# Side-chain substitutions in a minibinder against the toxin YoeB

The target is YoeB from Nitrospirota, a toxin of the bacterial toxin–antitoxin type; the sequence used may represent a single domain.

Target sequence: MTEICTTATFDELFLKLPKKIQAKTEEKTRLFRENHFNPILRTEKLHPRGHDVWSFRVDVHYRIVFKFTGKDTVEFRFVGHYNQIYDYNIFRE

The starting design is a 93-residue helical minibinder: SNLLLKQFYLTLQLVQSKDPEIIFDNIKMKARQYYEKFAEKSGKEETKKFIDKMEELIEEYLDKKGLSPEDVKELKERAKKLMEELKKELENQ

The two are predicted to dock like this:
Amino acid sequence: MTEICTTATFDELFLKLPKKIQAKTEEKTRLFRENHFNPILRTEKLHPRGHDVWSFRVDVHYRIVFKFTGKDTVEFRFVGHYNQIYDYNIFRE
Amino acid sequence: SNLLLKQFYLTLQLVQSKDPEIIFDNIKMKARQYYEKFAEKSGKEETKKFIDKMEELIEEYLDKKGLSPEDVKELKERAKKLMEELKKELENQ
Repeated sequence: MTEICTTATFDELFLKLPKKIQAKTEEKTRLFRENHFNPILRTEKLHPRGHDVWSFRVDVHYRIVFKFTGKDTVEFRFVGHYNQIYDYNIFRE
Repeated sequence: SNLLLKQFYLTLQLVQSKDPEIIFDNIKMKARQYYEKFAEKSGKEETKKFIDKMEELIEEYLDKKGLSPEDVKELKERAKKLMEELKKELENQ
């Protein structure tokens, strides 16, 4: 199973989500933990290359952005509307 | 406050790991964050009660993680020491 850590930024963004989206995030995170490449999640690597930063879908509008920190360990860095992803320093080392 | 305690517990659950050091780092970071938020607007007596309630929530969180009994016991003891350190810091202010 995938181990999930979060940043302070992720936590703050999660708390601002509508309750329905918080619940859906919990549901999709459960699928992600079982298999981070579950086809339902549409997990994809973000550009630019070399940062190893990825996203998956919570629903049609909402995304989680994460970075691999080990083979089966990830750090969640953002959750929110896909239009806002690059408003945050998601590539920070 | 009941709202801050709900947020504390919710954000504890966002980190999903079985590694005791990752779990404790999460507890330490979030206990300090929420202690500081509450103490900023509250008296010492109310803040001591808040710290006690955080400890109760930490123990509930640890009981649900599916860890070995030895790990649960050790993490609860470390959390209790952390709460005592916060109370000591509070009294010295």

The site lies mainly near the target's N-terminus. A strand bearing Glu3, Ile4, Cys5 and Thr6 leads through Thr7 into a helix, where hydrophobic Phe10, Phe14 and Leu15 accompany acidic Asp11 and Glu12. Thr29, Arg33 and Thr73 lie nearby.

All structures and binding outcomes here come from prediction, not measurement. Each step alters the reference, meaning the best design so far, and is compared with it.

## 1. Gln7→Tyr + Leu10→Gln + Val15→Ile + Ile22→Trp

In the binder's first helix, Gln7 rests against target Leu15, and Leu10 against Phe14 and Leu15. Loop residue Val15 meets target Cys5 and Thr6, while Ile22, in the second helix, grazes Glu3 and Cys5. The four substitutions give a far worse predicted binder. No reliable bound arrangement emerges. Lost hydrophobic contact and added bulk are both plausible causes, but cannot be separated.

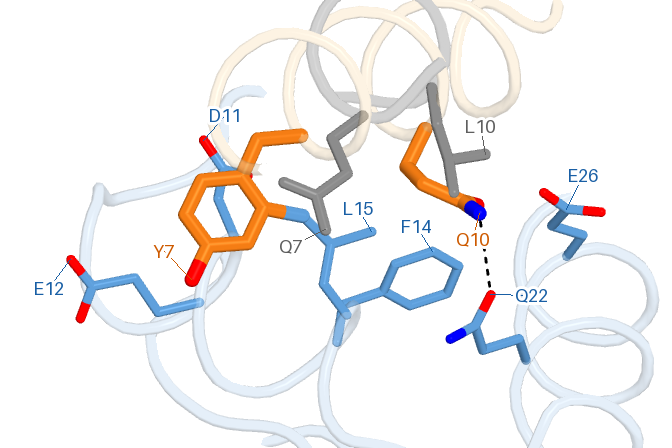
Leu10→Gln and Gln7→Tyr near target Phe14 and Leu15, with old side chains gray, new ones orange and target residues blue. These views use one predicted model apiece and draw its polar contacts as dashes; the discussion ignores those that don't recur across predictions.

## 2. Asn26→Gln

Asn26, in the binder's second helix, makes no lasting contact with the target. Asn26→Gln is expected to improve binding greatly, and the variant becomes the reference. Gln26 lies against target Cys5 and hydrogen-bonds to the Thr6 backbone, while binder Val15 gives up its Cys5 contact. The extra methylene apparently brings the amide within reach of the strand.

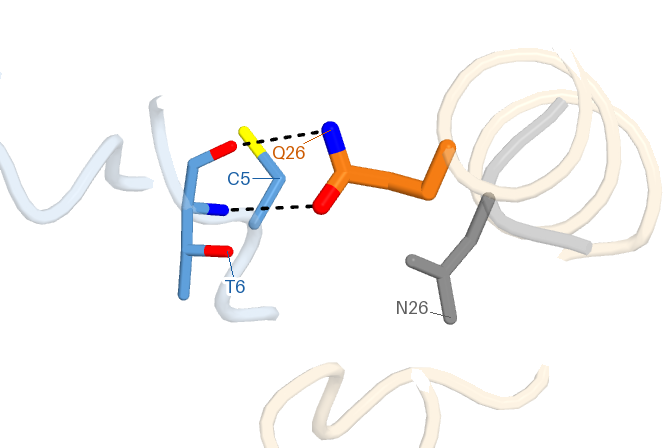
Asn26→Gln beside target Cys5 and Thr6.

## 3. Gln33→Glu

Farther along that helix, Gln33 only brushes target Ala8 and Glu12. The Gln33→Glu variant's predicted binding falls far below the reference. The new carboxylate sits close to target Asp11 and Glu12. Since glutamine and glutamate have nearly the same shape, charge repulsion is the likely cause.

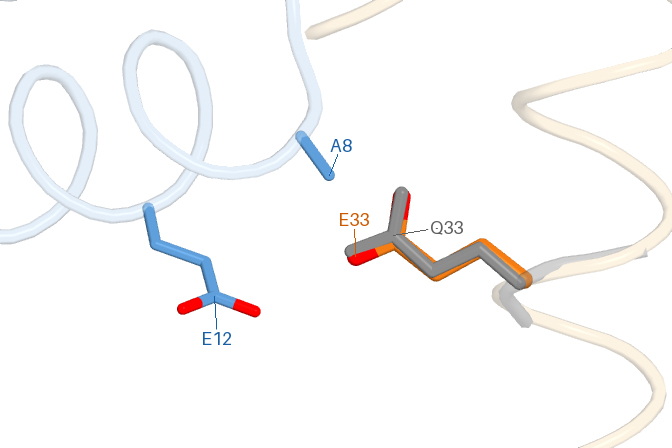
Gln33→Glu near target Ala8 and Glu12.

## 4. Leu14→Ile

Leu14, near the end of the binder's first helix, nestles against target Phe10, Asp11 and Phe14. Leu14→Ile signals a possible large loss of affinity. Ile14 keeps both phenylalanines but exchanges Asp11 for Thr6. Binder Gln26 gains a hydrogen bond to Thr6, yet Leu10 leaves target Leu15, Ser17 loosens against Glu3, and Lys37 loses a salt bridge to Glu12. The altered side-chain shape probably shifts how the whole binder sits.

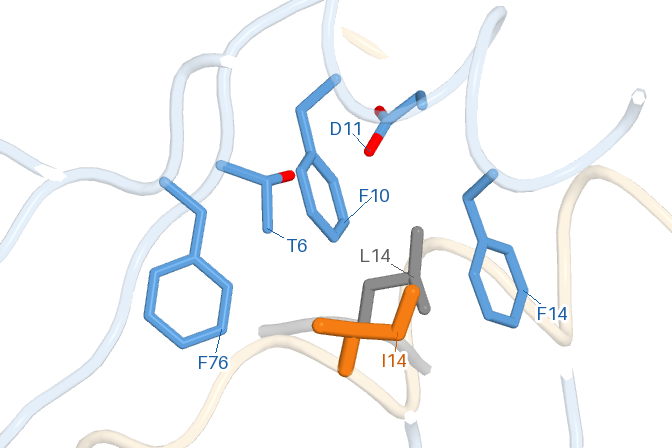
Leu14→Ile among target Thr6, Phe10, Asp11 and Phe14.

## 5. Thr11→Val

Thr11, in the binder's first helix, contacts target Asp11 and Leu15. Relative to the reference, Thr11→Val seems to favor complex formation in the model, and it is carried forward with Gln26. Val11 has the same neighbors. Replacing a hydroxyl with a methyl preserves size, and probably suits Leu15 better while avoiding the cost of burying a polar group.

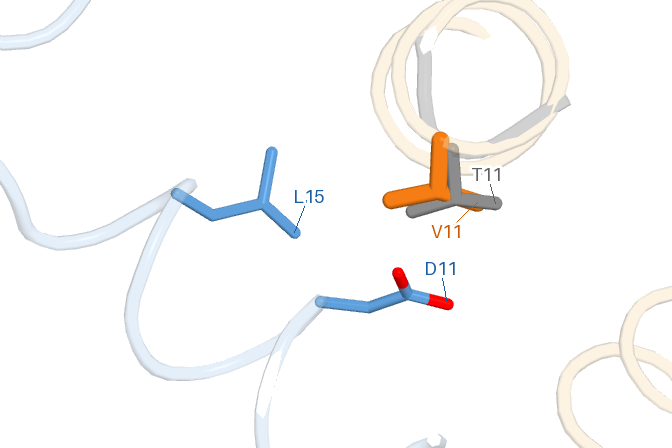
Thr11→Val against target Asp11 and Leu15.

## 6. Gln16→Ser

Gln16, in the loop between the binder's first two helices, forms a backbone-to-backbone hydrogen bond with target Ile4 and leans on Ile4 and Arg33. Gln16→Ser yields a worse predicted binder. Ser16 retains the backbone bond and the Arg33 contact, and adds a hydrogen bond to the Ile4 backbone, but no longer packs against Ile4. The new bond seemingly cannot repay the surface that the longer side chain covers.

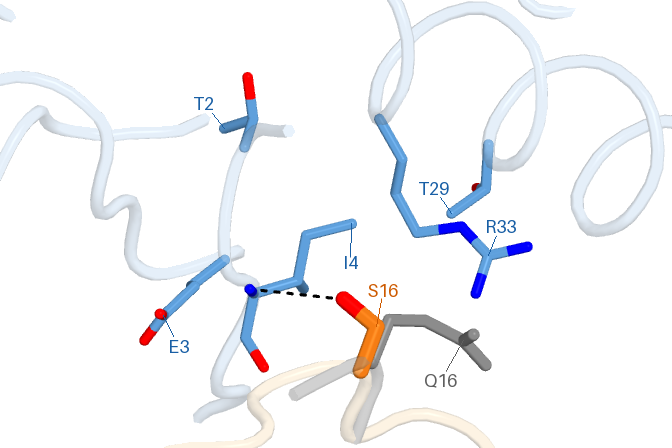
Gln16→Ser near target Ile4 and Arg33.

## 7. Met29→Gln

Met29, in the binder's second helix, lies against target Thr7. Met29→Gln is expected to leave binding about as it is, so the reference keeps methionine. Gln29 hydrogen-bonds to the target's Thr6 backbone, and binder Lys30 now does likewise. These polar gains may roughly balance the lost packing and the cost of shedding water.

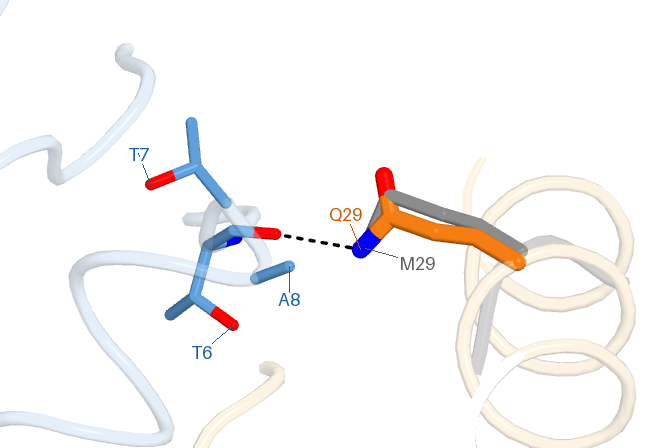
Met29→Gln beside target Thr6, Thr7 and Ala8.

## 8. Gln26→Asn

Binder Gln26 contacts target Cys5 and the Thr6 backbone. With Gln26→Asn, modelled binding underperforms the reference by a wide margin. Asn26 holds neither contact. Binder Val15 returns to Cys5, but Ser17 loosens against Glu3, Met29 leaves Thr7, and Gln33 loses a hydrogen bond to Glu12. The reversal agrees with step 2 and suggests that glutamine's reach also steadies the surrounding interface.

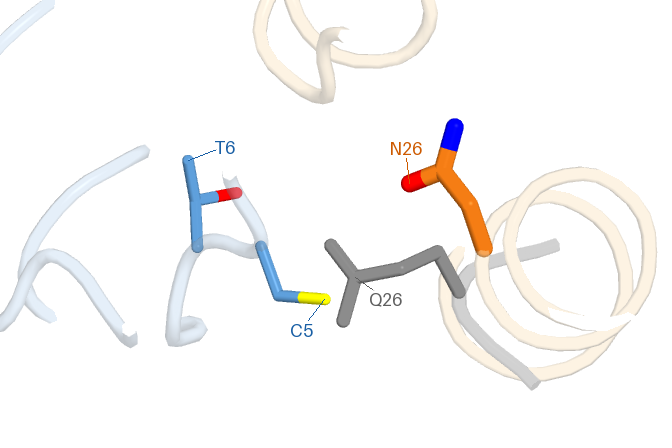
Gln26→Asn beside target Cys5 and Thr6.

## 9. Asp19→Glu + Met29→Val + Tyr34→Lys + Lys37→Arg

Binder loop residue Asp19 skims target Glu3. In the second helix, Met29 meets Thr7, Tyr34 grazes Leu15, and Lys37 forms a salt bridge with Glu12. The combination points to a possible large drop in affinity. Glu19 puts negative charge close to Glu3, Val29 and Arg37 have no persistent partners, and Lys34 remains marginal. Binder Lys30 gains a bond to the Thr6 backbone, but repulsion and lost contacts plausibly outweigh it. No single substitution can be blamed.

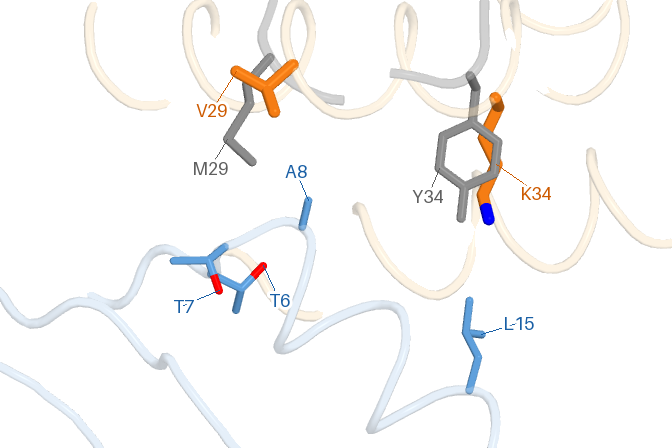
Met29→Val and Tyr34→Lys with target Thr6, Thr7, Ala8 and Leu15.

## 10. Val15→Ile

Val15, in the binder's loop, now has only a glancing contact with target Ile4. Against the reference, Val15→Ile is predicted to disfavor complex formation strongly. The variant cannot be placed on the target with confidence. So faint a contact does not explain this result, though the loop may have little room for extra bulk. The substitution is also part of step 1 and could account for that loss.

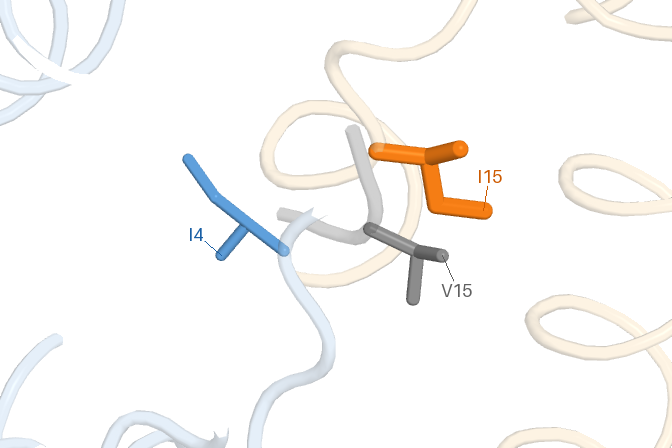
Val15→Ile near target Ile4.

## 11. Leu14→Pro

Binder Leu14 sits against target Phe10, Asp11 and Phe14. Leu14→Pro makes a worse predicted binder. Pro14 still meets both phenylalanines, but binder Gln16 abandons Arg33 and its backbone bond with Ile4, moving to Thr29, Arg30 and the Glu26 backbone. Met29 also leaves target Thr7. Proline probably redirects the adjoining loop; as with isoleucine, touching the aromatic rings seems insufficient when other contacts are disturbed.

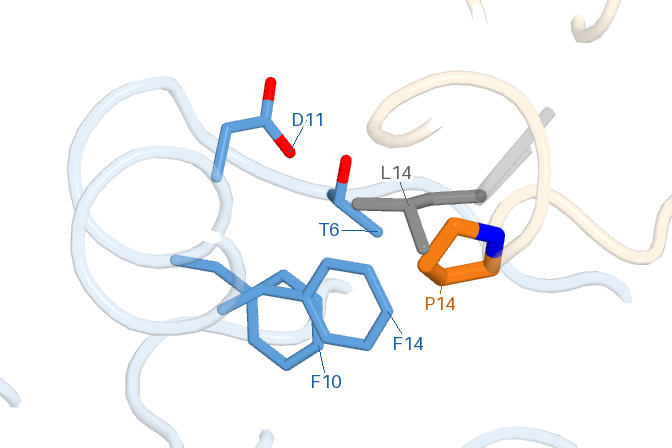
Leu14→Pro among target Thr6, Phe10, Asp11 and Phe14.

## 12. Ser17→Leu

Ser17, in the binder's loop, lies against target Glu3 and hydrogen-bonds to it. Ser17→Leu is expected to weaken binding. The binder adopts a different pose, with Leu17 against target Phe10, Phe14, Glu26 and Phe76. Leucine cannot supply serine's side-chain hydrogen bond and appears drawn to the aromatic patch, at the expense of the original arrangement.

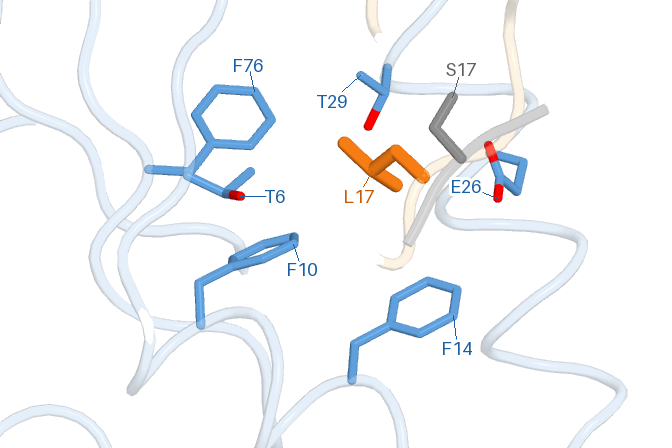
Ser17→Leu near target Phe10, Phe14, Glu26 and Phe76, with the old binder laid onto the new pose.

## 13. Val11→Thr + Gln26→Asn + Met29→Glu + Glu36→Asp

Binder Val11 contacts target Asp11 and Leu15, Gln26 engages Cys5 and Thr6, and Met29 meets Thr7. Glu36, also in the second helix, has no regular partner. This variant's computed binding trails the reference badly. Its placement is uncertain, so no new contacts can be assigned. It undoes both earlier gains, which could suffice; the effects of Glu29 and Asp36 remain unresolved.

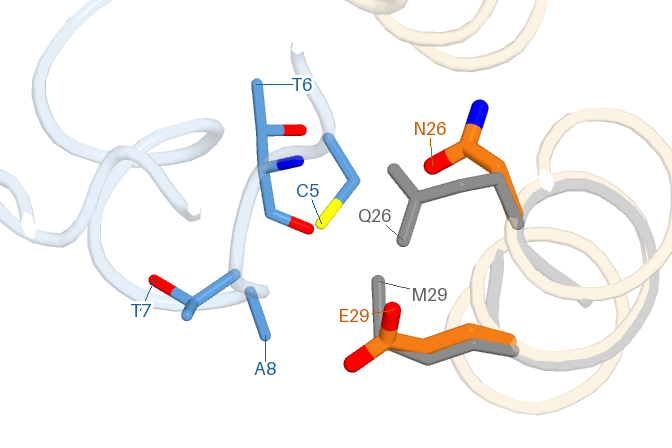
Met29→Glu and Gln26→Asn near target Cys5, Thr6 and Thr7, with the variant laid onto the earlier design's pose.

## 14. Val11→Thr + Gln16→Phe + Ser17→Thr + Lys30→His

Binder Val11 meets target Asp11 and Leu15, Gln16 meets Ile4 and Arg33, and Ser17 bonds to Glu3. Lys30, in the second helix, hydrogen-bonds to Thr6 and forms a salt bridge with Asp11. The prediction flags a possible severe loss of affinity. No dependable complex is obtained. Short, mostly neutral histidine is unlikely to preserve the salt bridge, but the bulkier loop and the return to Thr11 may also contribute.

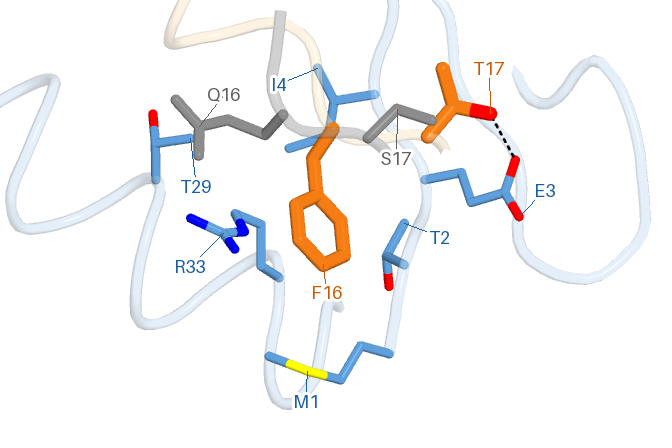
Gln16→Phe and Ser17→Thr near target Glu3, Ile4 and Arg33.

## 15. Val11→Phe

Binder Val11 fits against target Asp11 and Leu15. Relative to the reference, Val11→Phe appears to disfavor the modelled complex sharply. The binder finds no convincing position on the target. Taken with step 5, this suggests that nonpolar character helps here only within a size limit, which an aromatic ring exceeds.

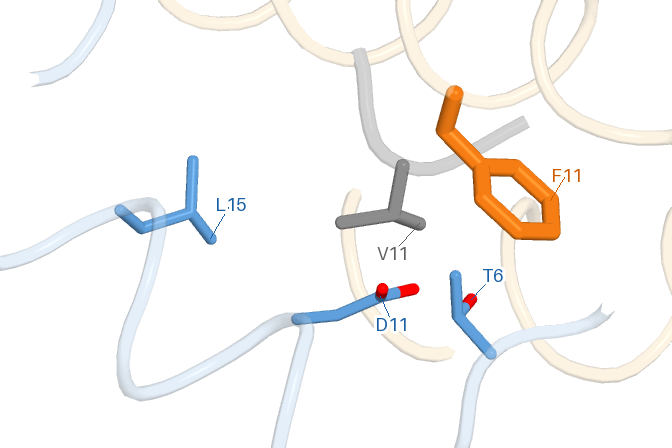
Val11→Phe near target Thr6, Asp11 and Leu15.

## 16. Val15→Ile + Gln16→Arg + Lys30→Phe + Gln33→Thr

Binder Val15 grazes target Ile4, Gln16 engages Ile4 and Arg33, Lys30 bonds to Thr6 and Asp11, and Gln33 hydrogen-bonds to Glu12. Together the substitutions give a much worse predicted binder. The bound geometry is undetermined. Ile15 alone produces such a loss in step 10, so little is learned about the others, although Phe30 cannot form a salt bridge and Arg16 might repel target Arg33.

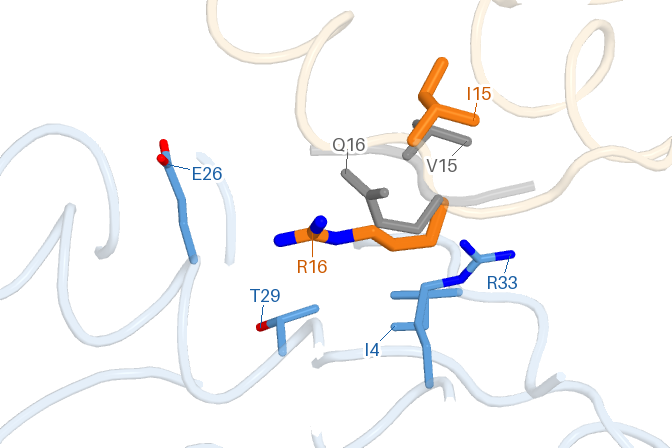
Gln16→Arg and Val15→Ile near target Ile4 and Arg33, with the variant laid onto the earlier design's pose.

## 17. Asp19→Asn + Ile22→Leu + Met29→Gln + Glu56→Lys

Binder Asp19 skims target Glu3, Ile22 brushes Glu3, Cys5 and Thr73, and Met29 rests against Thr7. Glu56, in the third helix, makes no sustained target contact. The set is expected to improve binding and becomes the reference. Leu22 settles against Cys5, and both Gln29 and Lys30 hydrogen-bond to the Thr6 backbone. Asn19 remains marginal but removes a negative charge near Glu3, while Lys56 still has no steady partner. Gln29 alone makes little difference in step 7, so the gain presumably needs at least one of the other substitutions, none of which is tested singly.

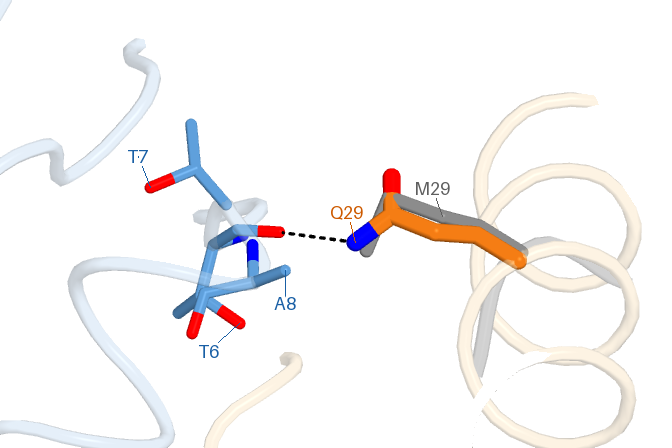
Met29→Gln beside target Thr6, Thr7 and Ala8.

## The resulting design and the target's preferences

The best design overall is that of step 17: SNLLLKQFYLVLQLVQSKNPELIFDQIKQKARQYYEKFAEKSGKEETKKFIDKMEKLIEEYLDKKGLSPEDVKELKERAKKLMEELKKELENQ

It carries Thr11→Val + Asp19→Asn + Ile22→Leu + Asn26→Gln + Met29→Gln + Glu56→Lys. Its interface is modelled with confidence, and its predicted binding is far better than that of the starting design.

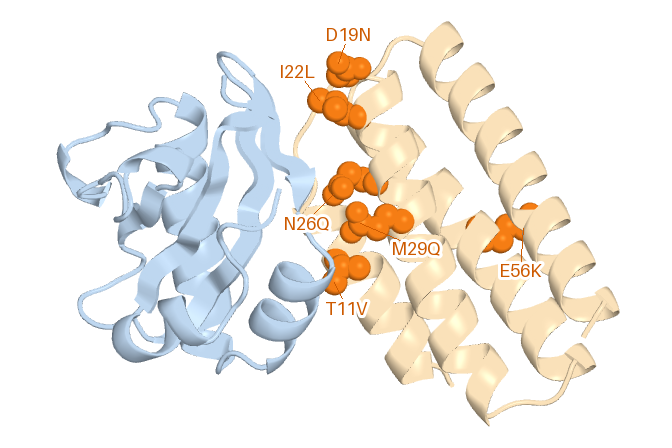
The whole final complex, with the target pale blue, the binder pale orange and side chains that differ from the start as orange spheres.

Along the target's N-terminal strand, the predictions favor polar side chains of suitable reach. Binder Gln26 is the clearest case, spanning Cys5 and the Thr6 backbone where asparagine falls short. Leu22 and Gln29 accompany it, although glutamine and methionine fare similarly at position 29. In the loop, the models prefer Val15, Gln16 against Ile4 and Arg33, and Ser17 bonded to Glu3.

Against the target's hydrophobic patch, they favor closely fitted aliphatic residues: binder Leu14 at Phe10 and Phe14, and small Val11 at Leu15, supported by Gln7 and Leu10. Facing acidic Asp11 and Glu12, the best model places positive or neutral donors, namely Lys30, Gln33 and Lys37, though neither lysine is varied alone.

The predictions argue against negative charge at binder position 33 and possibly 19, an aromatic ring at 11, isoleucine or proline at 14, isoleucine at 15, leucine at 17, and shortened side chains at 16 or 26.